Engineer: The surface this antibody Fv covers spans two helical stretches and a loop of a DUF1844 domain-containing protein from a Vulcanimicrobiota bacterium.

The target sequence is: MPTVDRMLLEIITTLMLSAHAYLGESPERAADPPSAEIAIDVASVAFERVKERLSSDERLALVQMLTDIRLLYVRKRDA

The starting heavy and light chains are: VH: QVQLQESGPGLVKPSETLSLTCSISGVSGSPYPYSWIRQSPGKGLEWIGYIFDGEIITYNPSLKSRLTISVDTSKNQFSLKITSVTAADTAVYYCASHEVSVFFPFKYWGQGTPVTVSS VL: EIVLTQSPATLSVSPGGRASLSCRASQSVYNPSSWYQQKPGQAPRLVIYGTSNLATDISPRFSGSRSGTDFNLTISRMQSGDFAVYFCQQNSNFQITFGQGTKLEIK

Predicted starting complex, target first:
């Protein structure tokens, strides 16, 4: 049985993959920036609650992933 | 434990469509992303795209105008199509599954299927 | 796109020796690397993920490390099964790229 930490890591990762697709990076899905914003917001909150329990490598990777998706969101919003 | 197997024609004519299927077997309790990866002579490994949760697809940007990845959940299969193929698409094609983690390692690989694009 | 450049292209090592393989990213990345071993006629096999974590059933003779944009794979006490091609991988910005490979061959 996975720990809650492992479940939250999976949820955060899943939300980031979904946000990427909502921002028009998936050809089978029309862009949906409001849904991307929700996914990013929830992933951010989940990350803040779990980050002290993650390894340093996991934490750095999630910070980078969140940074990348936030920059993409701003570009798509402002375009 | 997940097992993956590629299938499809080994020879495709230029300008036609390459079509491959990956059959997935074994039990997974998590929604693993699945990828297509190819390896051409002299070019090494090239990621083509993944599908996650049966619906969420991301393609390699350099190829995406020619790519379709799709899933048949009733057969536990996912497929790759590449349109307008050239000799540059000659490669061994793998399907692989990621572990759901921020590192995205390719944990399970199919055996690979060689595809040649030739007249 | 982040390009991964592996060096050397070919490395010759005597059995029992130590191999050190390098993978450099073209720009600053925080994402850890993964490493794969591939023998002729076989699919790649995961050996290291997240920079330094051993994959399942991989000998602790394999180790990984990072310094800035440089990632290293070290194999101590080389055995016959370790002679193969090795690839590094990264996944920054939702894109997956591999290095071109380092061939590790018997000296």
């Amino acid at each position: 049985m996975p720990t809650v930490d492992r479940m939250l890591l999976e949820i955060i990762t899943t939300l980031m993959l979904s946000a990427h697709a909502y921002l028009g990076e998936s050809p089978e899905r029309a862009a949906d920036p409001p849904s991307a914003e929700i996914a990013i917001d929830v992933a951010s909150v989940a990350f803040e609650r779990v980050k002290e329990r993650l390894s340093s490598d996991e934490r750095l990777a999630l910070v980078q992933m969140l940074t990348d998706i936030r920059l993409l969101y701003v570009r798509k919003r402002d375009a | 434990q997940v097992q993956l197997q590629e299938s499809g024609p080994g020879l495709v004519k230029p300008s036609e469509t390459l079509s491959l299927t990956c059959s997935i077997s074994g039990v997974s309790g998590s929604p693993y992303p699945y990828s297509w990866i190819r390896q051409s002579p002299g070019k090494g490994l090239e990621w083509i795209g993944y599908i996650f949760d049966g619906e969420i697809i991301t393609y390699n940007p350099s190829l995406k105008s020619r790519l379709t990845i799709s899933v048949d959940t009733s057969k536990n299969q996912f497929s790759l199509k590449i349109t307008s193929v050239t000799a540059a698409d000659t490669a061994v094609y793998y399907c692989a599954s990621h572990e759901v983690s921020v590192f995205f390692p390719f944990k399970y690989w199919g055996q690979g299927t060689p595809v040649t694009v030739s007249s | 796109e982040i390009v991964l450049t592996q060096s050397p292209a070919t490395l010759s090592v005597s059995p029992g020796g130590r191999a050190s393989l390098s993978c450099r990213a073209s720009q600053s990345v925080y994402n850890p690397s993964s490493w794969y071993q591939q023998k002729p006629g076989q699919a790649p096999r995961l050996v290291i993920y997240g920079t330094s974590n051993l994959a399942t059933d991989i000998s602790p003779r394999f180790s990984g490390s990072r310094s800035g944009t440089d990632f290293n794979l070290t194999i101590s006490r080389m055995q016959s099964g370790d002679f193969a091609v090795y690839f590094c991988q990264q996944n920054s910005n939702f894109q997956i790229t591999f290095g071109q490979g380092t061939k590790l061959e018997i000296k």

Analyst: Numbering runs sequentially along each chain. The target's helices present L9 to A21 and D57 to I69, mixing hydrophobic and polar side chains, and the loop runs from E25 to R29. Every structure and binding outcome here is computed, with nothing measured.

Engineer: What happens with heavy-chain S30→G and F52→H together?

Analyst: A large predicted loss against the parent sequence. S30 has no stable target contact, while F52, in CDR-H2, rests against the target's T14 and L17. Polar histidine may suit that patch poorly, and glycine may loosen CDR-H1, but the mutant has no reliable pose to tell us which matters.

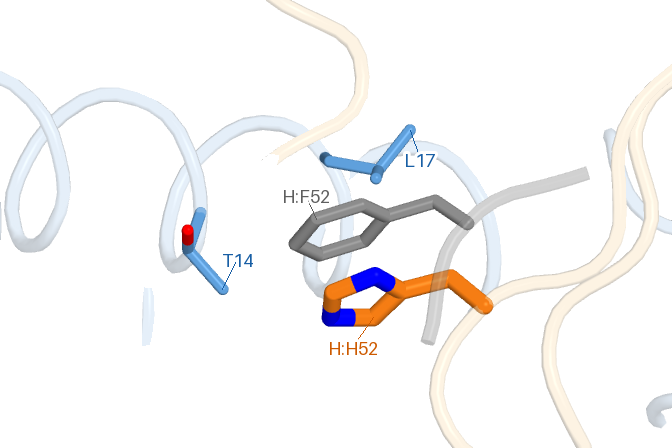
Heavy-chain F52→H near T14 and L17, with the old side chain gray, the new one orange and target residues blue. Each close-up shows one of several predicted models, with close polar atoms joined by dashes; the text follows the consensus of the predictions, so the two can differ.

Engineer: And heavy-chain S101→A with light-chain P32→L?

Analyst: The pair is predicted to be neutral. Alanine gives up serine's faint contact with the target's T13, and leucine trades proline's packing against D57 for A61 and Q64. Heavy-chain F103 also reaches A61, and light-chain N31 hydrogen-bonds to the D57 backbone, without net benefit.

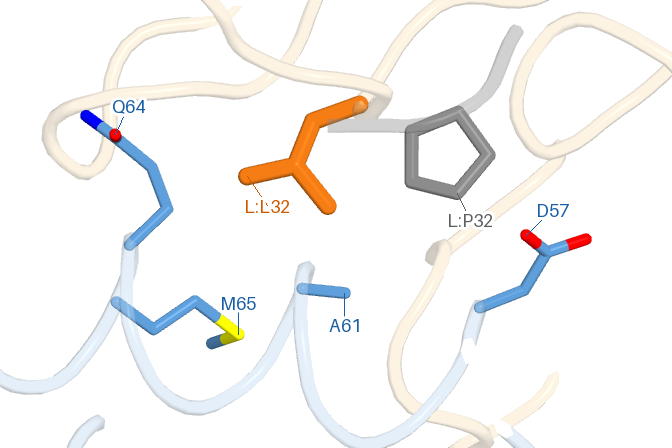
Light-chain P32→L with target D57, A61, Q64 and M65.

Engineer: What about heavy-chain V102→P and F104→A, in CDR-H3?

Analyst: They are predicted to diminish binding sharply. In the parent sequence, V102 meets the target's L9, A61 and L62, and F104 covers T13, L17 and M65, so together they bridge both helices. The mutant cannot be placed confidently. Alanine removes a large hydrophobic ring, and proline may distort the loop.

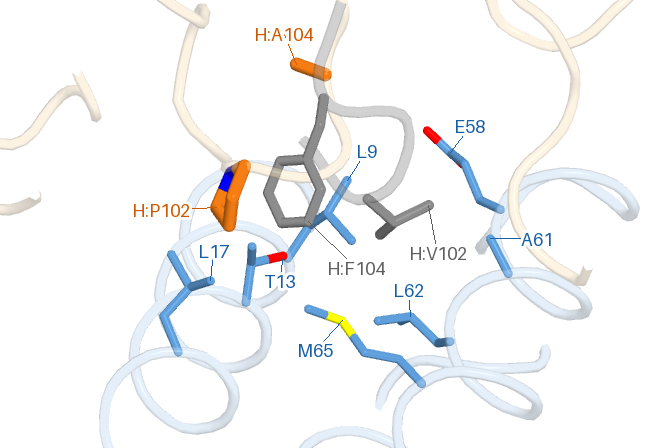
Heavy-chain V102→P and F104→A laid onto the parent pose, near target L9, T13, L17, A61, L62 and M65.

Engineer: How does light-chain Y30→G fare?

Analyst: It scores level with the parent sequence, which stays. The CDR-L1 tyrosine lies against the target's Q64, whereas glycine hydrogen-bonds to it through the backbone. Heavy-chain I56 loses contact with S18. The ring appears dispensable.

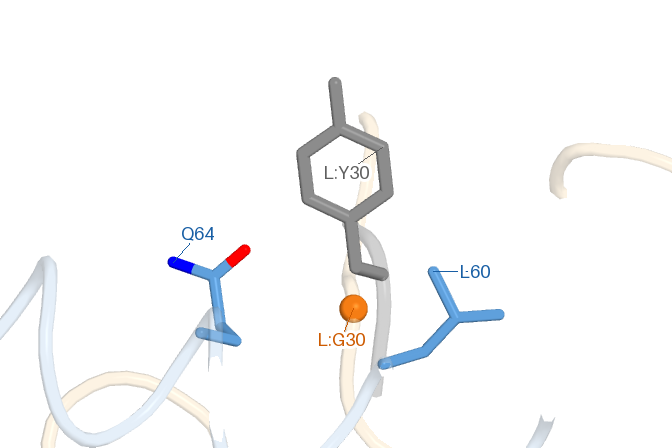
Light-chain Y30→G beside target L60 and Q64.

Engineer: And light-chain F94→W?

Analyst: That is predicted to be deleterious. F94, in CDR-L3, nestles among the target's M16, L17, H20, M65 and I69. Tryptophan keeps all but I69, and neighboring light-chain N93 loses its packing and backbone hydrogen bond with D68. The larger ring probably fits less well and displaces its neighbor.

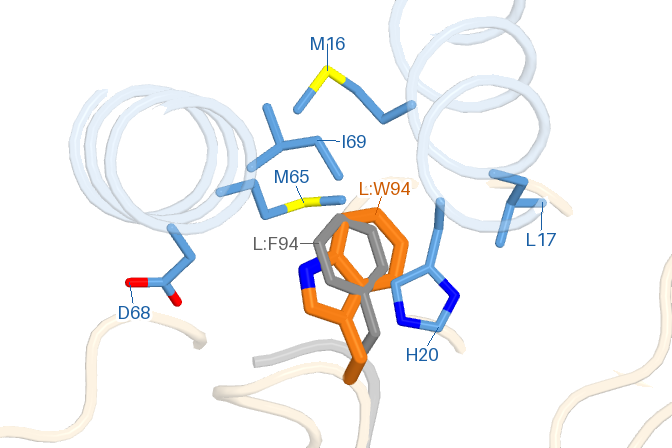
Light-chain F94→W among target M16, L17, H20, M65, D68 and I69.

Engineer: What do heavy-chain V102→N and F104→S do?

Analyst: The mutant scores far below the parent sequence. Polar groups replace the side chains covering the target's L9, L17, L62 and M65, and no dependable pose emerges. Burying them against hydrophobic surface is likely costly, though I cannot divide the loss between the replacements.

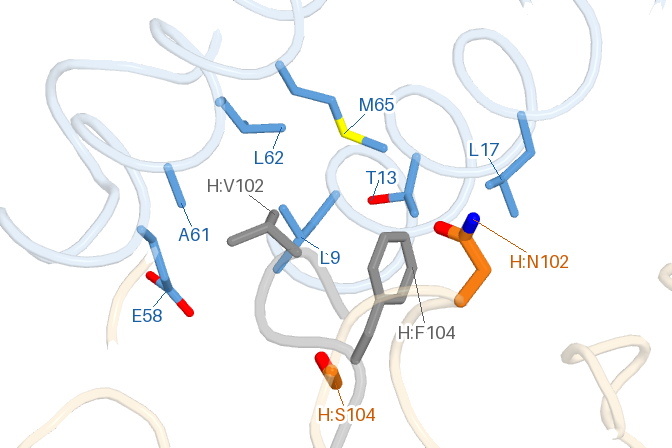
Heavy-chain V102→N and F104→S overlaid on the parent pose, near target L9, T13, L17, A61, L62 and M65.

Engineer: What about heavy-chain T58→S?

Analyst: No change is predicted. Both residues only graze the target's H20 and E25. Serine retains the hydroxyl, and the missing methyl seems to contribute little here.

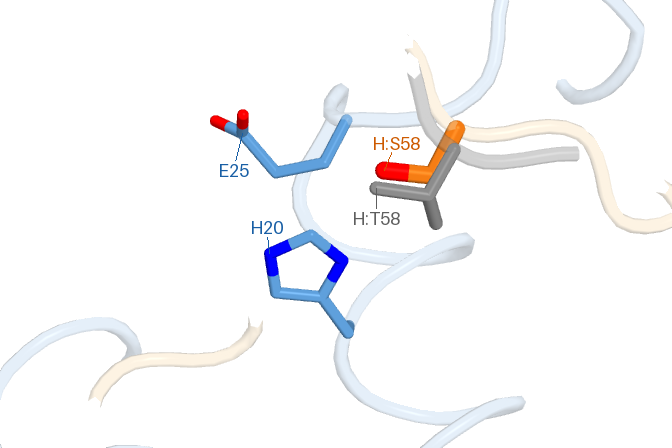
Heavy-chain T58→S near target H20 and E25.

Engineer: And heavy-chain E55→D?

Analyst: It is predicted to boost binding greatly, and becomes the parent sequence. Glutamate only brushes the target's R29. Aspartate forms a salt bridge with R29, packs against it and E28, and makes a backbone hydrogen bond to S26. Heavy-chain I56 also gains R29, while light-chain Y30 eases off Q64. The charge is unchanged, so the shorter side chain probably positions it better against the target's loop.

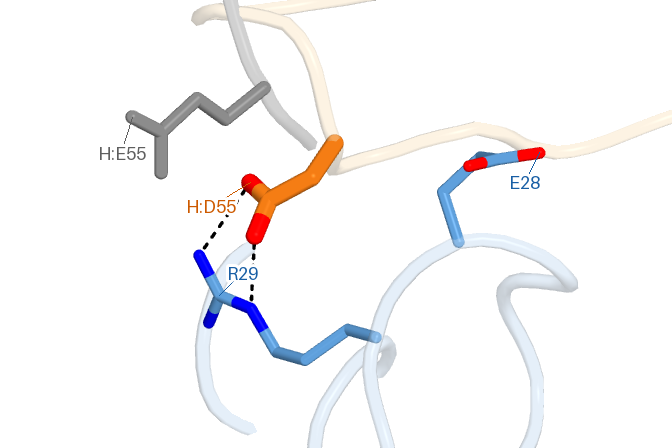
Heavy-chain E55→D with target E28 and R29.

Engineer: What comes of heavy-chain P33→I with light-chain Y30→G?

Analyst: A predicted gain, so both enter the parent sequence. In CDR-H1, isoleucine just reaches the target's L17, where proline has no steady contact, and heavy-chain P31 now meets E10. Glycine keeps tyrosine's faint contact with Q64 but not L60. Heavy-chain F104 loses its packing with L17, and light-chain N31 with Q64. Since Y30→G alone is neutral on the earlier parent, a reshaped CDR-H1 is a plausible cause, but P33→I is never tested alone.

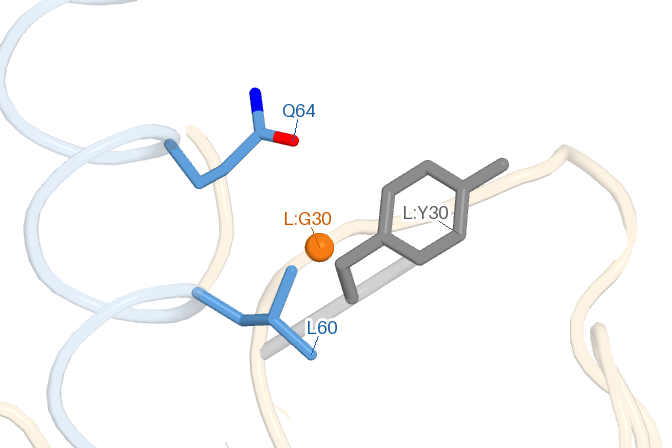
Light-chain Y30→G near target L60 and Q64.

Engineer: How about heavy-chain D55→N and S101→H?

Analyst: This mutant scores below the parent sequence. Asparagine keeps the backbone hydrogen bond to the target's S26 but loses the R29 salt bridge and E28 contact. Histidine skims L9 as well as T13, and heavy-chain V102 regains L9. The missing negative charge is the likelier cause, although histidine may contribute.

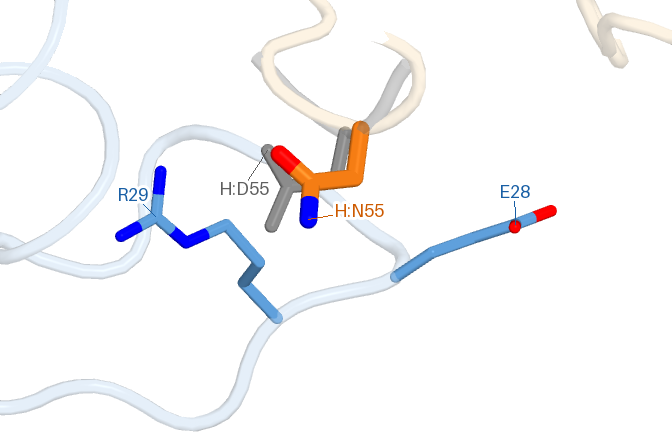
Heavy-chain D55→N beside target E28 and R29.

Engineer: And heavy-chain I56→V?

Analyst: It is predicted to be neutral. Isoleucine touches the target's L17, S18, A21 and R29, while the shorter valine keeps only L17 and A21. Those hydrophobic contacts may be the ones that count.

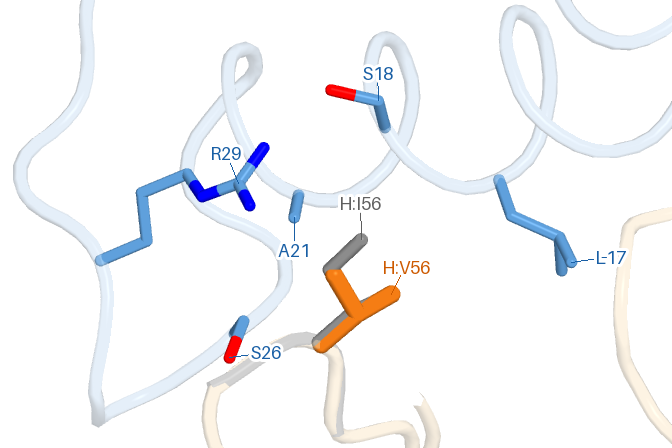
Heavy-chain I56→V with target L17, S18, A21, S26 and R29.

Engineer: What does light-chain G30→T do?

Analyst: Predicted binding holds steady. Glycine hardly reaches the target's Q64, whereas threonine hydrogen-bonds to it through both backbone and side chain. At this edge, such bonds may simply replace bonds to water.

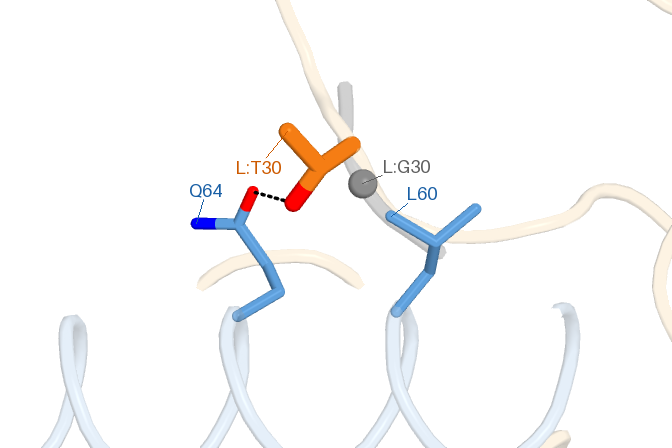
Light-chain G30→T near target L60 and Q64.

Engineer: What about heavy-chain V100→G with V102→L?

Analyst: Together they are predicted to be strongly deleterious. V100 lies against the target's E10 and T13, but glycine retains only a trace of E10. V102 fits against A61, L62 and M65, while leucine keeps just L62. Heavy-chain D55 also loses S26 and E28, and I56 loses R29. A poorer CDR-H3 fit may shift the whole Fv, with either replacement responsible, or both.

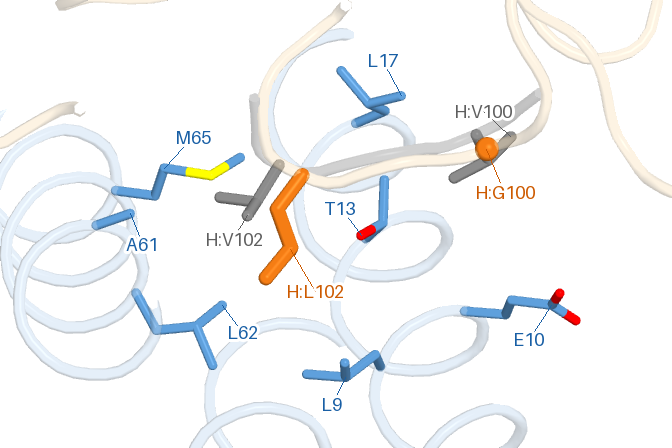
Heavy-chain V100→G and V102→L near target E10, T13, A61, L62 and M65.

Engineer: And heavy-chain Y50→D?

Analyst: A steep predicted loss follows. Tyrosine leans on the target's L17, and aspartate makes no lasting contact. Heavy-chain T58 loses the hydrogen bond and packing it now has with H20, and D55 loses E28. A short, charged side chain probably cannot cover this leucine or support the rest of CDR-H2.

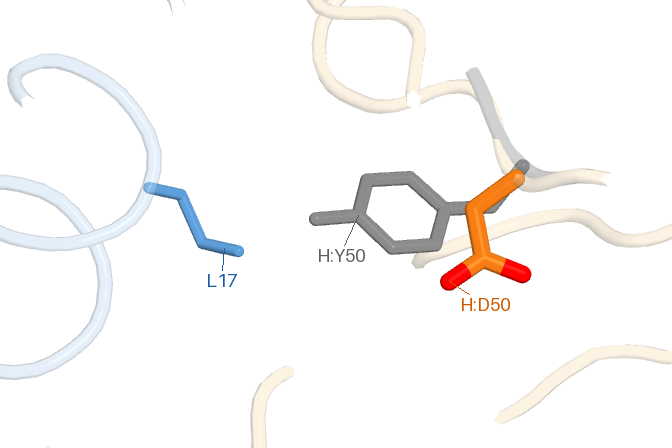
Heavy-chain Y50→D beside target L17.

Engineer: How do light-chain G30→D and T51→A fare?

Analyst: They score about even with the parent sequence. Aspartate adds packing and a backbone hydrogen bond with the target's Q64, while position 51, in CDR-L2, only skirts D57 with either residue. Again, extra contact with Q64 brings no evident reward.

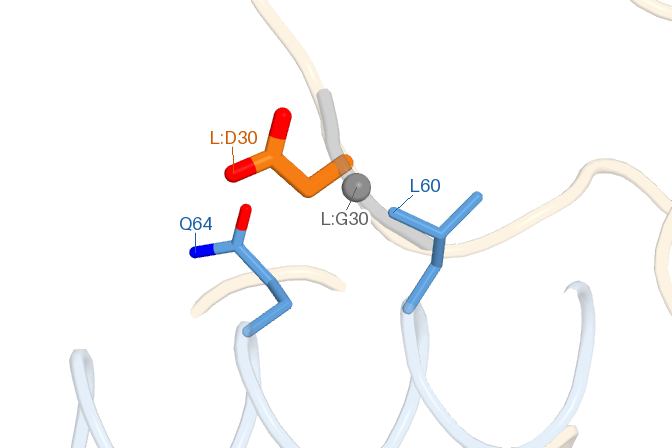
Light-chain G30→D with target L60 and Q64.

Engineer: And light-chain N93→H?

Analyst: The replacement is predicted to be neutral. Histidine preserves asparagine's packing and backbone hydrogen bond with the target's D68, and adds a side-chain hydrogen bond. The shared contacts may be all this position needs.

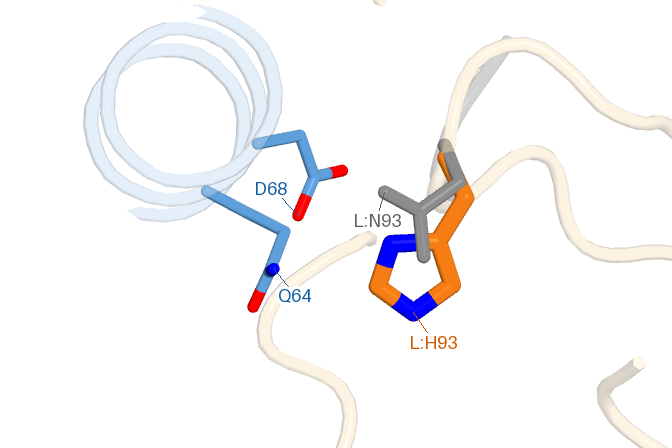
Light-chain N93→H near target Q64 and D68.

Engineer: Which design comes out best overall?

Analyst: The one carrying heavy-chain P33→I and E55→D with light-chain Y30→G. It is predicted to bind far better than the start, with a confidently modelled interface.

Its sequences are: VH: QVQLQESGPGLVKPSETLSLTCSISGVSGSPYIYSWIRQSPGKGLEWIGYIFDGDIITYNPSLKSRLTISVDTSKNQFSLKITSVTAADTAVYYCASHEVSVFFPFKYWGQGTPVTVSS VL: EIVLTQSPATLSVSPGGRASLSCRASQSVGNPSSWYQQKPGQAPRLVIYGTSNLATDISPRFSGSRSGTDFNLTISRMQSGDFAVYFCQQNSNFQITFGQGTKLEIK

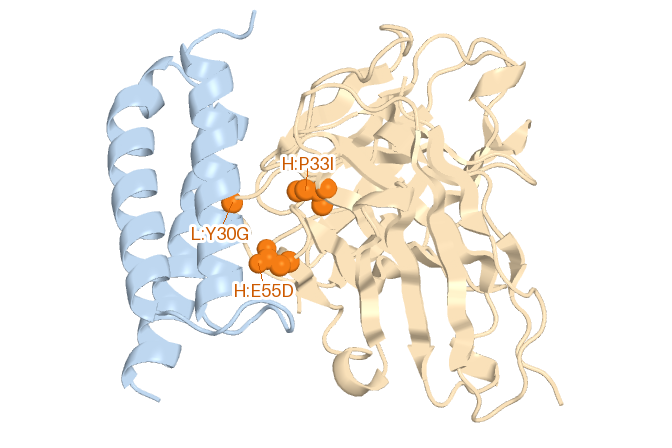
The final complex, with the target pale blue, the binder pale orange and side chains that differ from the start as orange spheres.

Engineer: So what does this target want from a binder?

Analyst: The predictions favor well-fitted hydrophobic cover on its helices and a precisely placed negative charge at its loop. Around the target's L17, that means aromatic heavy-chain Y50 and probably F52, with isoleucine or valine at 56. Light-chain 94 suits phenylalanine, which reaches M65 and I69, and neighboring 93 can meet D68 with asparagine or histidine. Heavy-chain 55 prefers aspartate facing R29. CDR-H3 is best left hydrophobic, with V100, V102, F103 and F104, though the evidence comes from paired replacements that leave F103 untested.

The predictions argue against charge at heavy-chain 50, glutamate or probably asparagine at 55, polar or truncated replacements at those CDR-H3 positions, and tryptophan at light-chain 94. Light-chain 30 tolerates varied side chains, and added hydrogen bonds to the target's Q64 or D68 bring no predicted gain.